User: The target is protein-N(pi)-phosphohistidine--D-fructose phosphotransferase: MNSSLPLNNLEYMMNIVGITACTAGIAHTYIAKEKLIQAALSLGHSIKVETQGSIGVDDKLSPEDIANADIVILATDIGIGGLERFKNKHVVEVPIATVVKSPKSLIQKIQEKMQK

The starting binder is a 126-residue nanobody: QVQLQESGGGLVAAGGSLRLSCAASGNTDSISATGWYRQAPGKERELVASISSRGSTYYADSVKGRFTISRDNAKNTVYLAMASLKPEDTAVYYCAANVWNDGNIRRYLLGGVDYWGQGTQVTVSS

A model of the two together, with the target as the first chain:
């Protein structure tokens, strides 16, 4: 084992995928994405986040990303259809404001609920 | 506590249409998602369609394009419009709801169910 790397929490690691989408503007969508990523990484999880906005889709999730995911986080201010990509996955919806304000608390609550 | 009451099941010929209703009562503000499962004889219960309190929808591949889920918030009722019915759609259909509403976190039915209805039989004759 490589003892030079701190903070390995493999027992509780989740593979997270997310979507951020907001009608308020592209900057708000990217702020939420960055907040979610930083929080997930700080808690020892892996994460990939797709953004959707008026300029199109950025960092689109691959089928492999989705297949490996333990949880899907939809951080959107609009309802979306087409959840077929996430069949058999735990999917949660949150307002983008919650991700911006309390991203670590959000992920910790999700992790707690996943453990049952 | 949440109570769910299904209605609208019955016998229908193949190719026909039917609309199921699920009326919710009790602590309905806590519901994060409502949807429909079905269980055919000898099979496990499977998720057919769901709709979140924010309006996002899921459909199983076997019903996509034929079934439509919708919500009437004023009546606390979720509907499943079923069209182009096939004999393999024959099952007991259960309304299901999640109340995993922990602050602003709202879980879809894709990973589990908190409350079940009693079920309504749908029989599609060939």

What is the site like?

Model: It includes a target strand around His90 to Glu93, a loop from Asp77 to Lys87, and a helix bearing Leu106, Lys109 and Lys113. Numbering is sequential along each chain, with no antibody scheme. Every structure and effect here is predicted rather than measured. Each mutant is compared with the reference, the best design so far.

User: Say we put D102K/R106T into the binder. Gain, loss, or no real change?

Model: A predicted loss. Neither this CDR3 mutant nor the starting design is placed reliably on the target, so contacts cannot explain it.

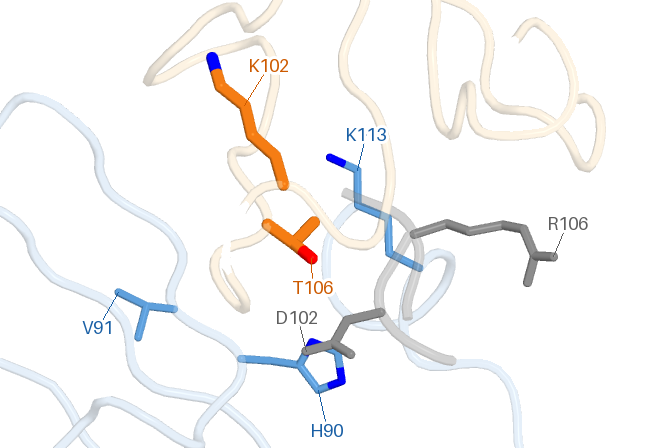
D102K/R106T near target His90, Val91 and Lys113, with the old binder overlaid on the new pose, old side chains gray, new ones orange and target residues blue. These views use one predicted model apiece and draw its polar contacts as dashes; the text goes by what most predictions agree on, which may be fewer bonds.

User: Should I prioritize S56T/Y58S/G111D?

Model: No, predicted binding falls. These CDR2 and CDR3 substitutions leave the pose uncertain, offering no structural explanation. The start remains the reference.

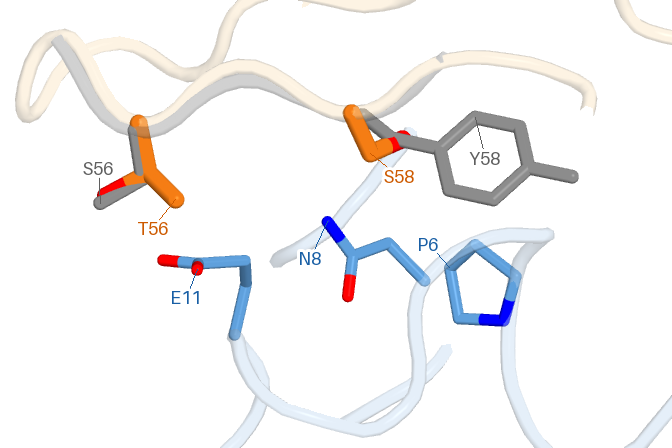
S56T/Y58S near target Pro6, Asn8 and Glu11, with the old binder overlaid on the new pose.

User: Is W100E/N104G/R107I likely to be harmful?

Model: No, it is predicted to help greatly, and becomes the reference. A well-defined pose appears. In CDR3, Glu100 forms a salt bridge with target Lys113, Gly104 makes no lasting contact, and Ile107 nestles against target Ile71, His90, Ile110, Lys113 and Met114. That largely hydrophobic patch plausibly suits isoleucine better than charged arginine, though no substitution is tested alone.

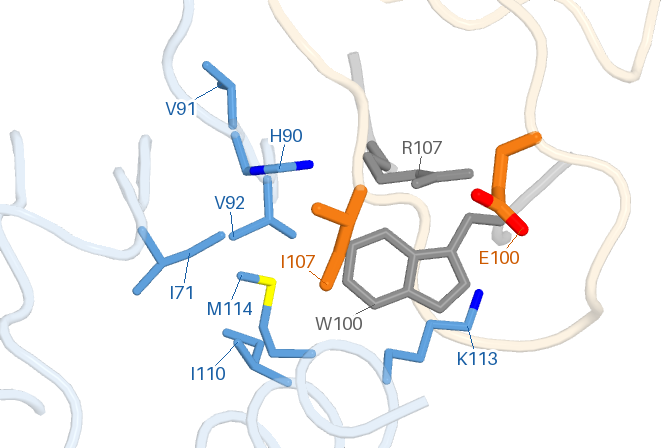
W100E/R107I with target Ile71, His90, Ile110, Lys113 and Met114.

User: Would V113Y/D114E make a stronger or weaker binder?

Model: Stronger, by prediction, and both substitutions carry forward. Neither CDR3 position consistently touches the target before or after, so the contacts leave this gain unexplained.

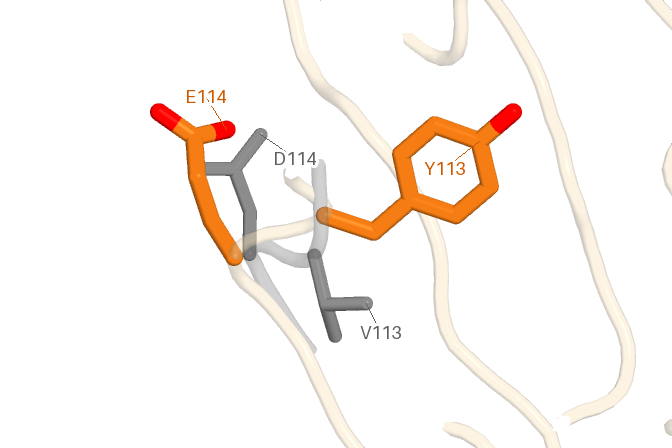
V113Y/D114E, with no target residue close enough to draw.

User: Is S52D/I107L tolerated without loss of affinity?

Model: No, predicted affinity drops sharply, and the pose becomes uncertain. In the reference, CDR2 Ser52 hydrogen-bonds to target Glu93, which aspartate could repel. Leucine keeps binder position 107 hydrophobic, but its different branching may fit the patch less well. Either could be responsible.

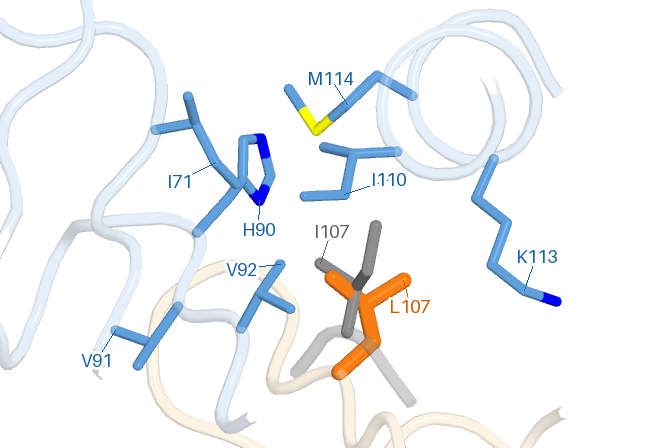
I107L with target Ile71, His90, Val92, Ile110, Lys113 and Met114.

User: Give me a call on Y108L/L109Y: keep, cut, or indifferent?

Model: Cut; modelled binding is far worse, with no dependable placement. CDR3 Tyr108 normally lies against target Val91, pairs with its backbone and hydrogen-bonds to target Glu93. Leucine lacks both its ring and its hydroxyl. Binder Leu109 rests on target Asn88, Lys89 and His90, where tyrosine may fit differently.

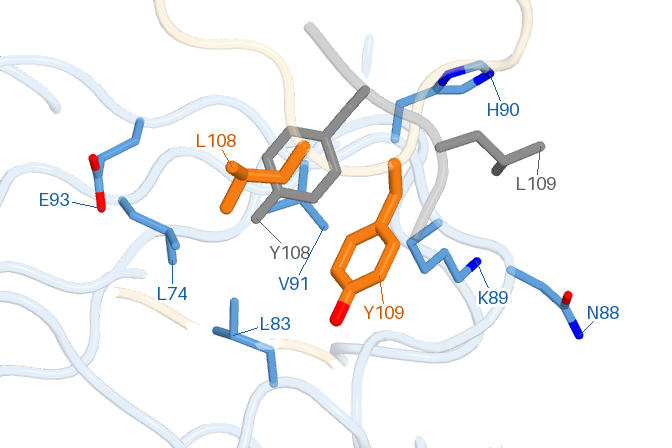
Y108L/L109Y with target Asn88, Lys89, His90, Val91 and Glu93.

User: Say we engineer in T57W/L110K. Gain, loss, or no real change?

Model: A large predicted loss. CDR2 Thr57 makes backbone hydrogen bonds with target Ile80, Gly82 and Leu83; tryptophan keeps only the Ile80 bond while leaning on Ile80 and Gly81. CDR3 Leu110 covers target Leu83, Phe86 and Lys87 and pairs with the backbone of Asn88 and Lys89. Lysine instead lies along target Asn88 to His90, perhaps because its charge suits the hydrophobic spot poorly. Binder Arg54 gains a salt bridge, but Glu100 and Asp102 lose theirs.

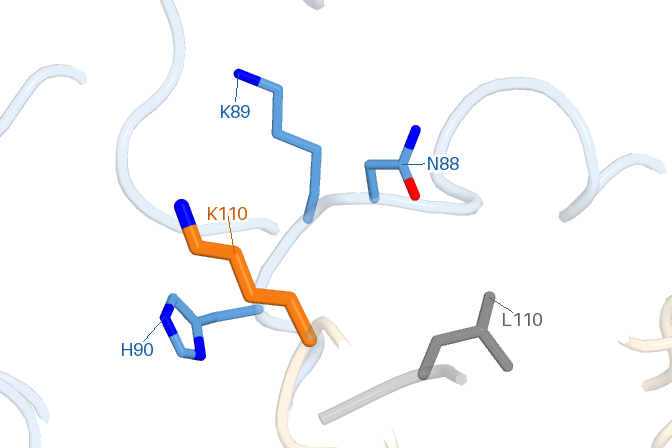
L110K near target Asn88, Lys89 and His90, with the old binder overlaid on the new pose.

User: Should T57V/L110N be a priority?

Model: No, expected binding falls. Binder Val57 loses hold of the target loop, and Asn110 trades leucine's contacts for a backbone hydrogen bond to target His90. The nanobody shifts, gaining CDR3 contacts elsewhere while its Ser52 and Arg54 let go of target Glu93. This suggests Thr57, Leu110 or both help position it.

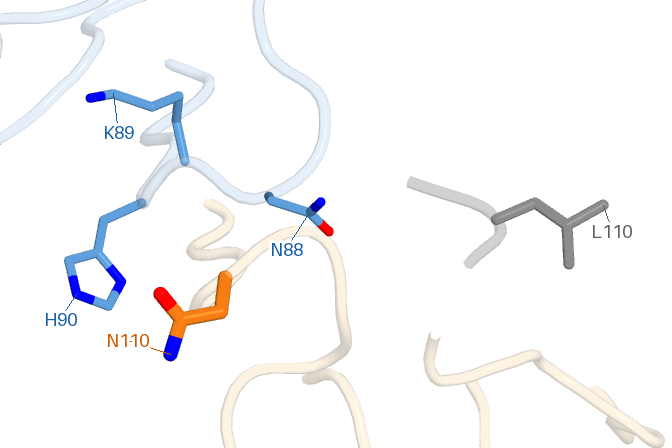
L110N near target Asn88, Lys89 and His90, with the old binder overlaid on the new pose.

User: Is S56N/G104N/E114K likely to hurt binding?

Model: Yes, it is predicted to be harmful. CDR2 Asn56 preserves serine's hydrogen bonds to target Glu93 and the Ile80 backbone, and also reaches Leu74. Binder position 104 loses a glancing contact with target Lys113, while binder position 114 stays off the interface. Elsewhere, binder Thr57 and Ile105 lose contact with target Gly82 and Val92, respectively. These modest changes identify no single cause.

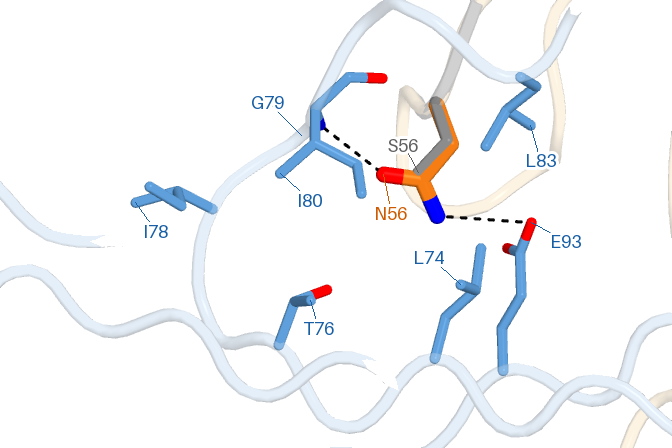
S56N with target Leu74, Ile80, Leu83 and Glu93.

User: With S56P/L110V, would you call the binder stronger or weaker?

Model: Much weaker in the prediction, with no trustworthy pose. Proline removes the binder's Ser56 hydroxyl and constrains the CDR2 backbone. Valine is shorter than Leu110 and may not reach target Leu83 and Phe86. The two effects cannot be separated.

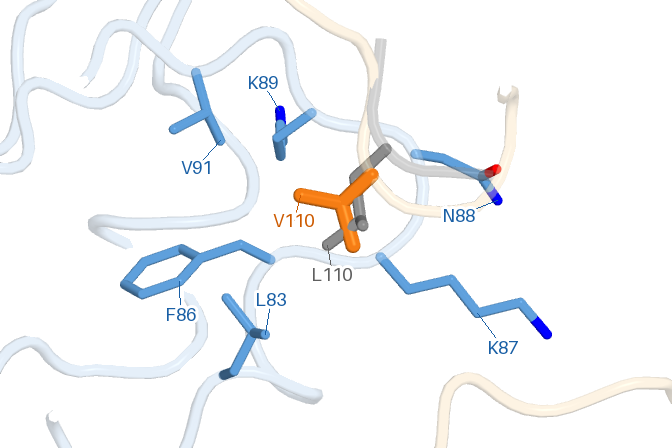
L110V with target Leu83, Phe86, Lys87, Asn88 and Lys89.

User: Does affinity survive S56T/G103I/I105L?

Model: No, computed affinity falls steeply and the placement is unresolved. In the reference, CDR3 Gly103 and Ile105 make backbone hydrogen bonds to target Lys113, and Ile105 touches target Val92, Leu106, Lys109 and Ile110. Replacing flexible glycine or reshaping isoleucine might disturb that arrangement, while threonine adds a branch at the hydrogen-bonded binder position 56.

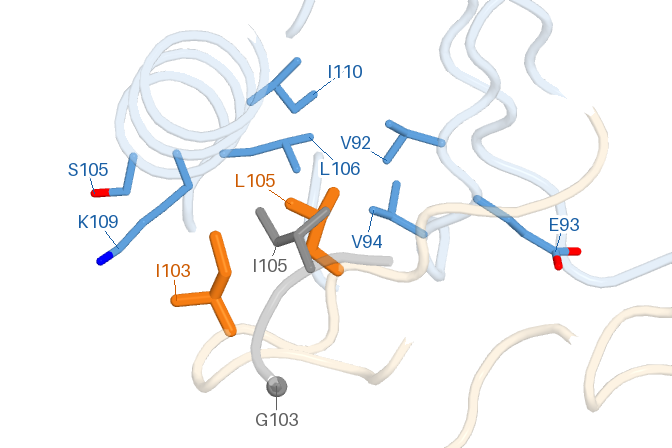
G103I/I105L with target Val92, Leu106, Lys109 and Ile110.

User: Your call on S56F/I107F/L109F: keep, cut, or indifferent?

Model: Cut; predicted binding worsens. Binder Phe56 meets target Leu74 and Leu83 but forfeits serine's hydrogen bonds. Binder Phe107 stays against the helix yet loses target Ile71, His90 and Met114, and Phe109 retains only target His90. The pose shifts, possibly to accommodate the rings, and target Glu93 gains a salt bridge with binder Arg54 while losing its bond to Ser52.

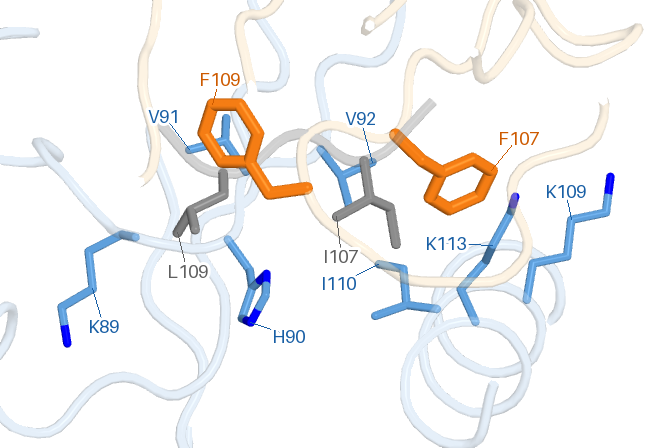
I107F/L109F with target His90, Val92, Lys109, Ile110 and Lys113.

User: Suppose we introduce N98D/E100W. Gain, loss, or no real change?

Model: A predicted gain, making this the reference. In CDR3, position 98 remains without a regular target partner. Trp100 gives up the salt bridge to target Lys113 and lies against Lys109 and Lys113, whose long hydrocarbon stems can suit an aromatic ring. Binder Asp102 switches its salt bridge from target Lys116 to Lys109, and binder Arg106 pairs with the target's Glu93 backbone, although Ile105 loses some contacts. Either substitution could drive the gain.

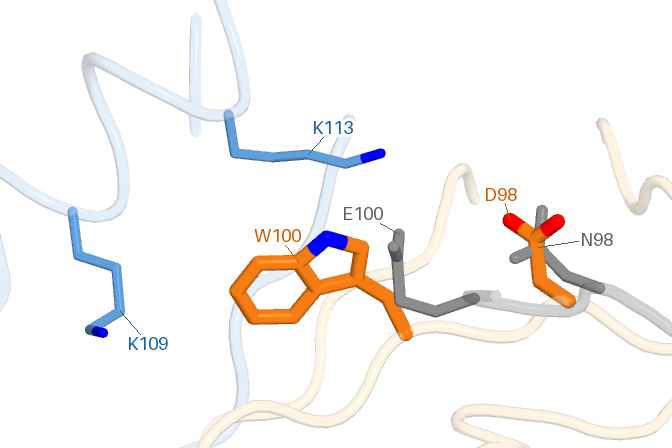
N98D/E100W with target Lys109 and Lys113.

User: Should I prioritize R54K/L110Y?

Model: No, predicted binding falls a long way, and no clear pose remains. CDR2 Arg54 normally hydrogen-bonds to the backbone of target Thr76 and Gly79 and rests against Glu93 and Pro95. Lysine keeps its charge, whereas tyrosine may be too bulky for the space binder Leu110 occupies.

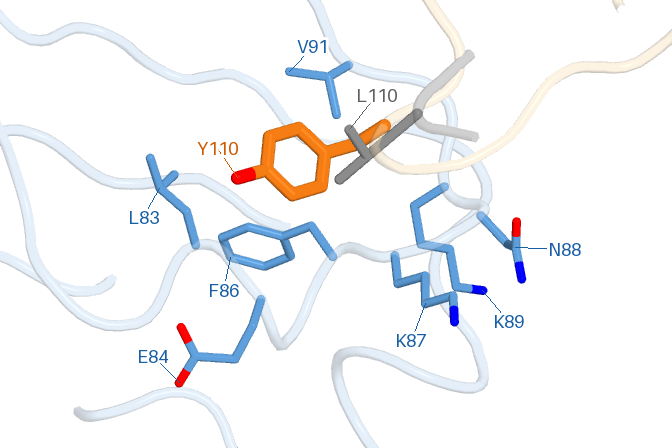
L110Y with target Leu83, Phe86, Lys87, Asn88 and Lys89.

User: Is R54K/D102Q/L109W likely to be harmful?

Model: No, it is predicted to be about neutral, so the reference stays. Binder Lys54 keeps the bonds to target Thr76 and Gly79, while Gln102 loses the salt bridge to target Lys109. Binder Trp109 still touches target Lys89 and His90 and hydrogen-bonds to the Asn88 backbone, though neighbouring Leu110 sheds some contacts. Tolerance of R54K here points to L110Y as the likelier cause of the previous loss.

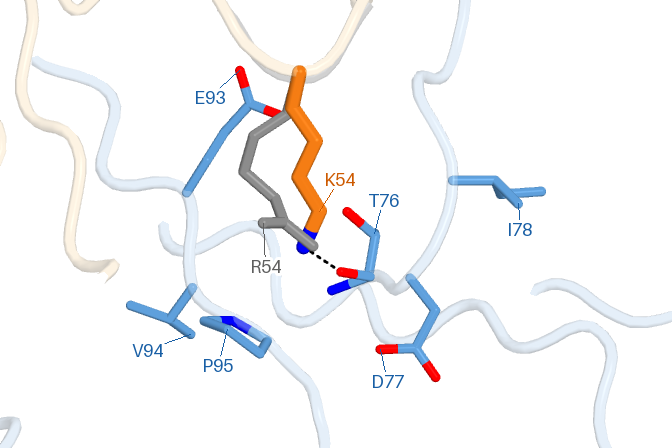
R54K with target Thr76, Asp77, Glu93 and Pro95.

User: Which design is best overall?

Model: The one carrying N98D/N104G/R107I/V113Y/D114E, with its original Trp100 restored. It has a confidently modelled interface and is predicted to bind far better than the start.

Its sequence is: QVQLQESGGGLVAAGGSLRLSCAASGNTDSISATGWYRQAPGKERELVASISSRGSTYYADSVKGRFTISRDNAKNTVYLAMASLKPEDTAVYYCAADVWNDGGIRIYLLGGYEYWGQGTQVTVSS

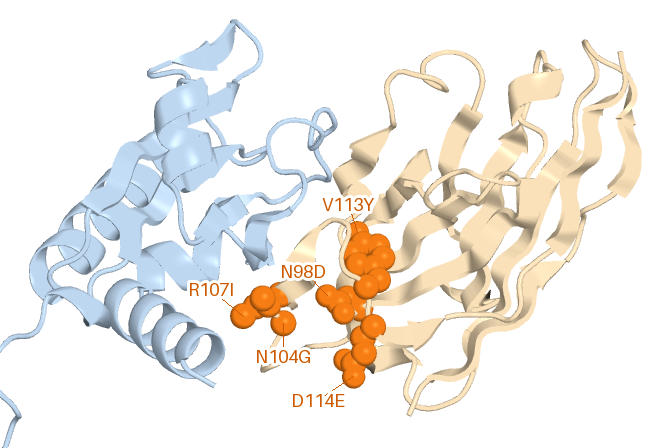
The whole final complex, with the target pale blue, the binder pale orange and side chains that differ from the start as orange spheres.

User: What does this target want from a binder?

Model: The predictions favor a CDR3 that pairs its backbone with the target strand through Arg106, Tyr108 and Leu110. They favor aliphatic side chains at either end: Ile107 by target Val92, and Leu110 by target Leu83 and Phe86. Binder Trp100, Asp102 and Ile105 meet the lysine-bearing helix with aromatic, acidic and aliphatic groups.

They also favor hydroxyls at binder Ser52, Ser56 and Tyr108 around target Glu93, and a long basic residue at 54. Binder Thr57 and Tyr58 follow the target loop, and framework Lys64 forms a salt bridge with target Glu84.

Binder positions 54, 102 and 109 show some latitude. The predictions argue against charged, polar, shorter or aromatic replacements for Leu110, and against replacing Ser52, Ser56, Thr57, Ile107 or Tyr108. Because every mutant combines substitutions, these single-position preferences remain inferences.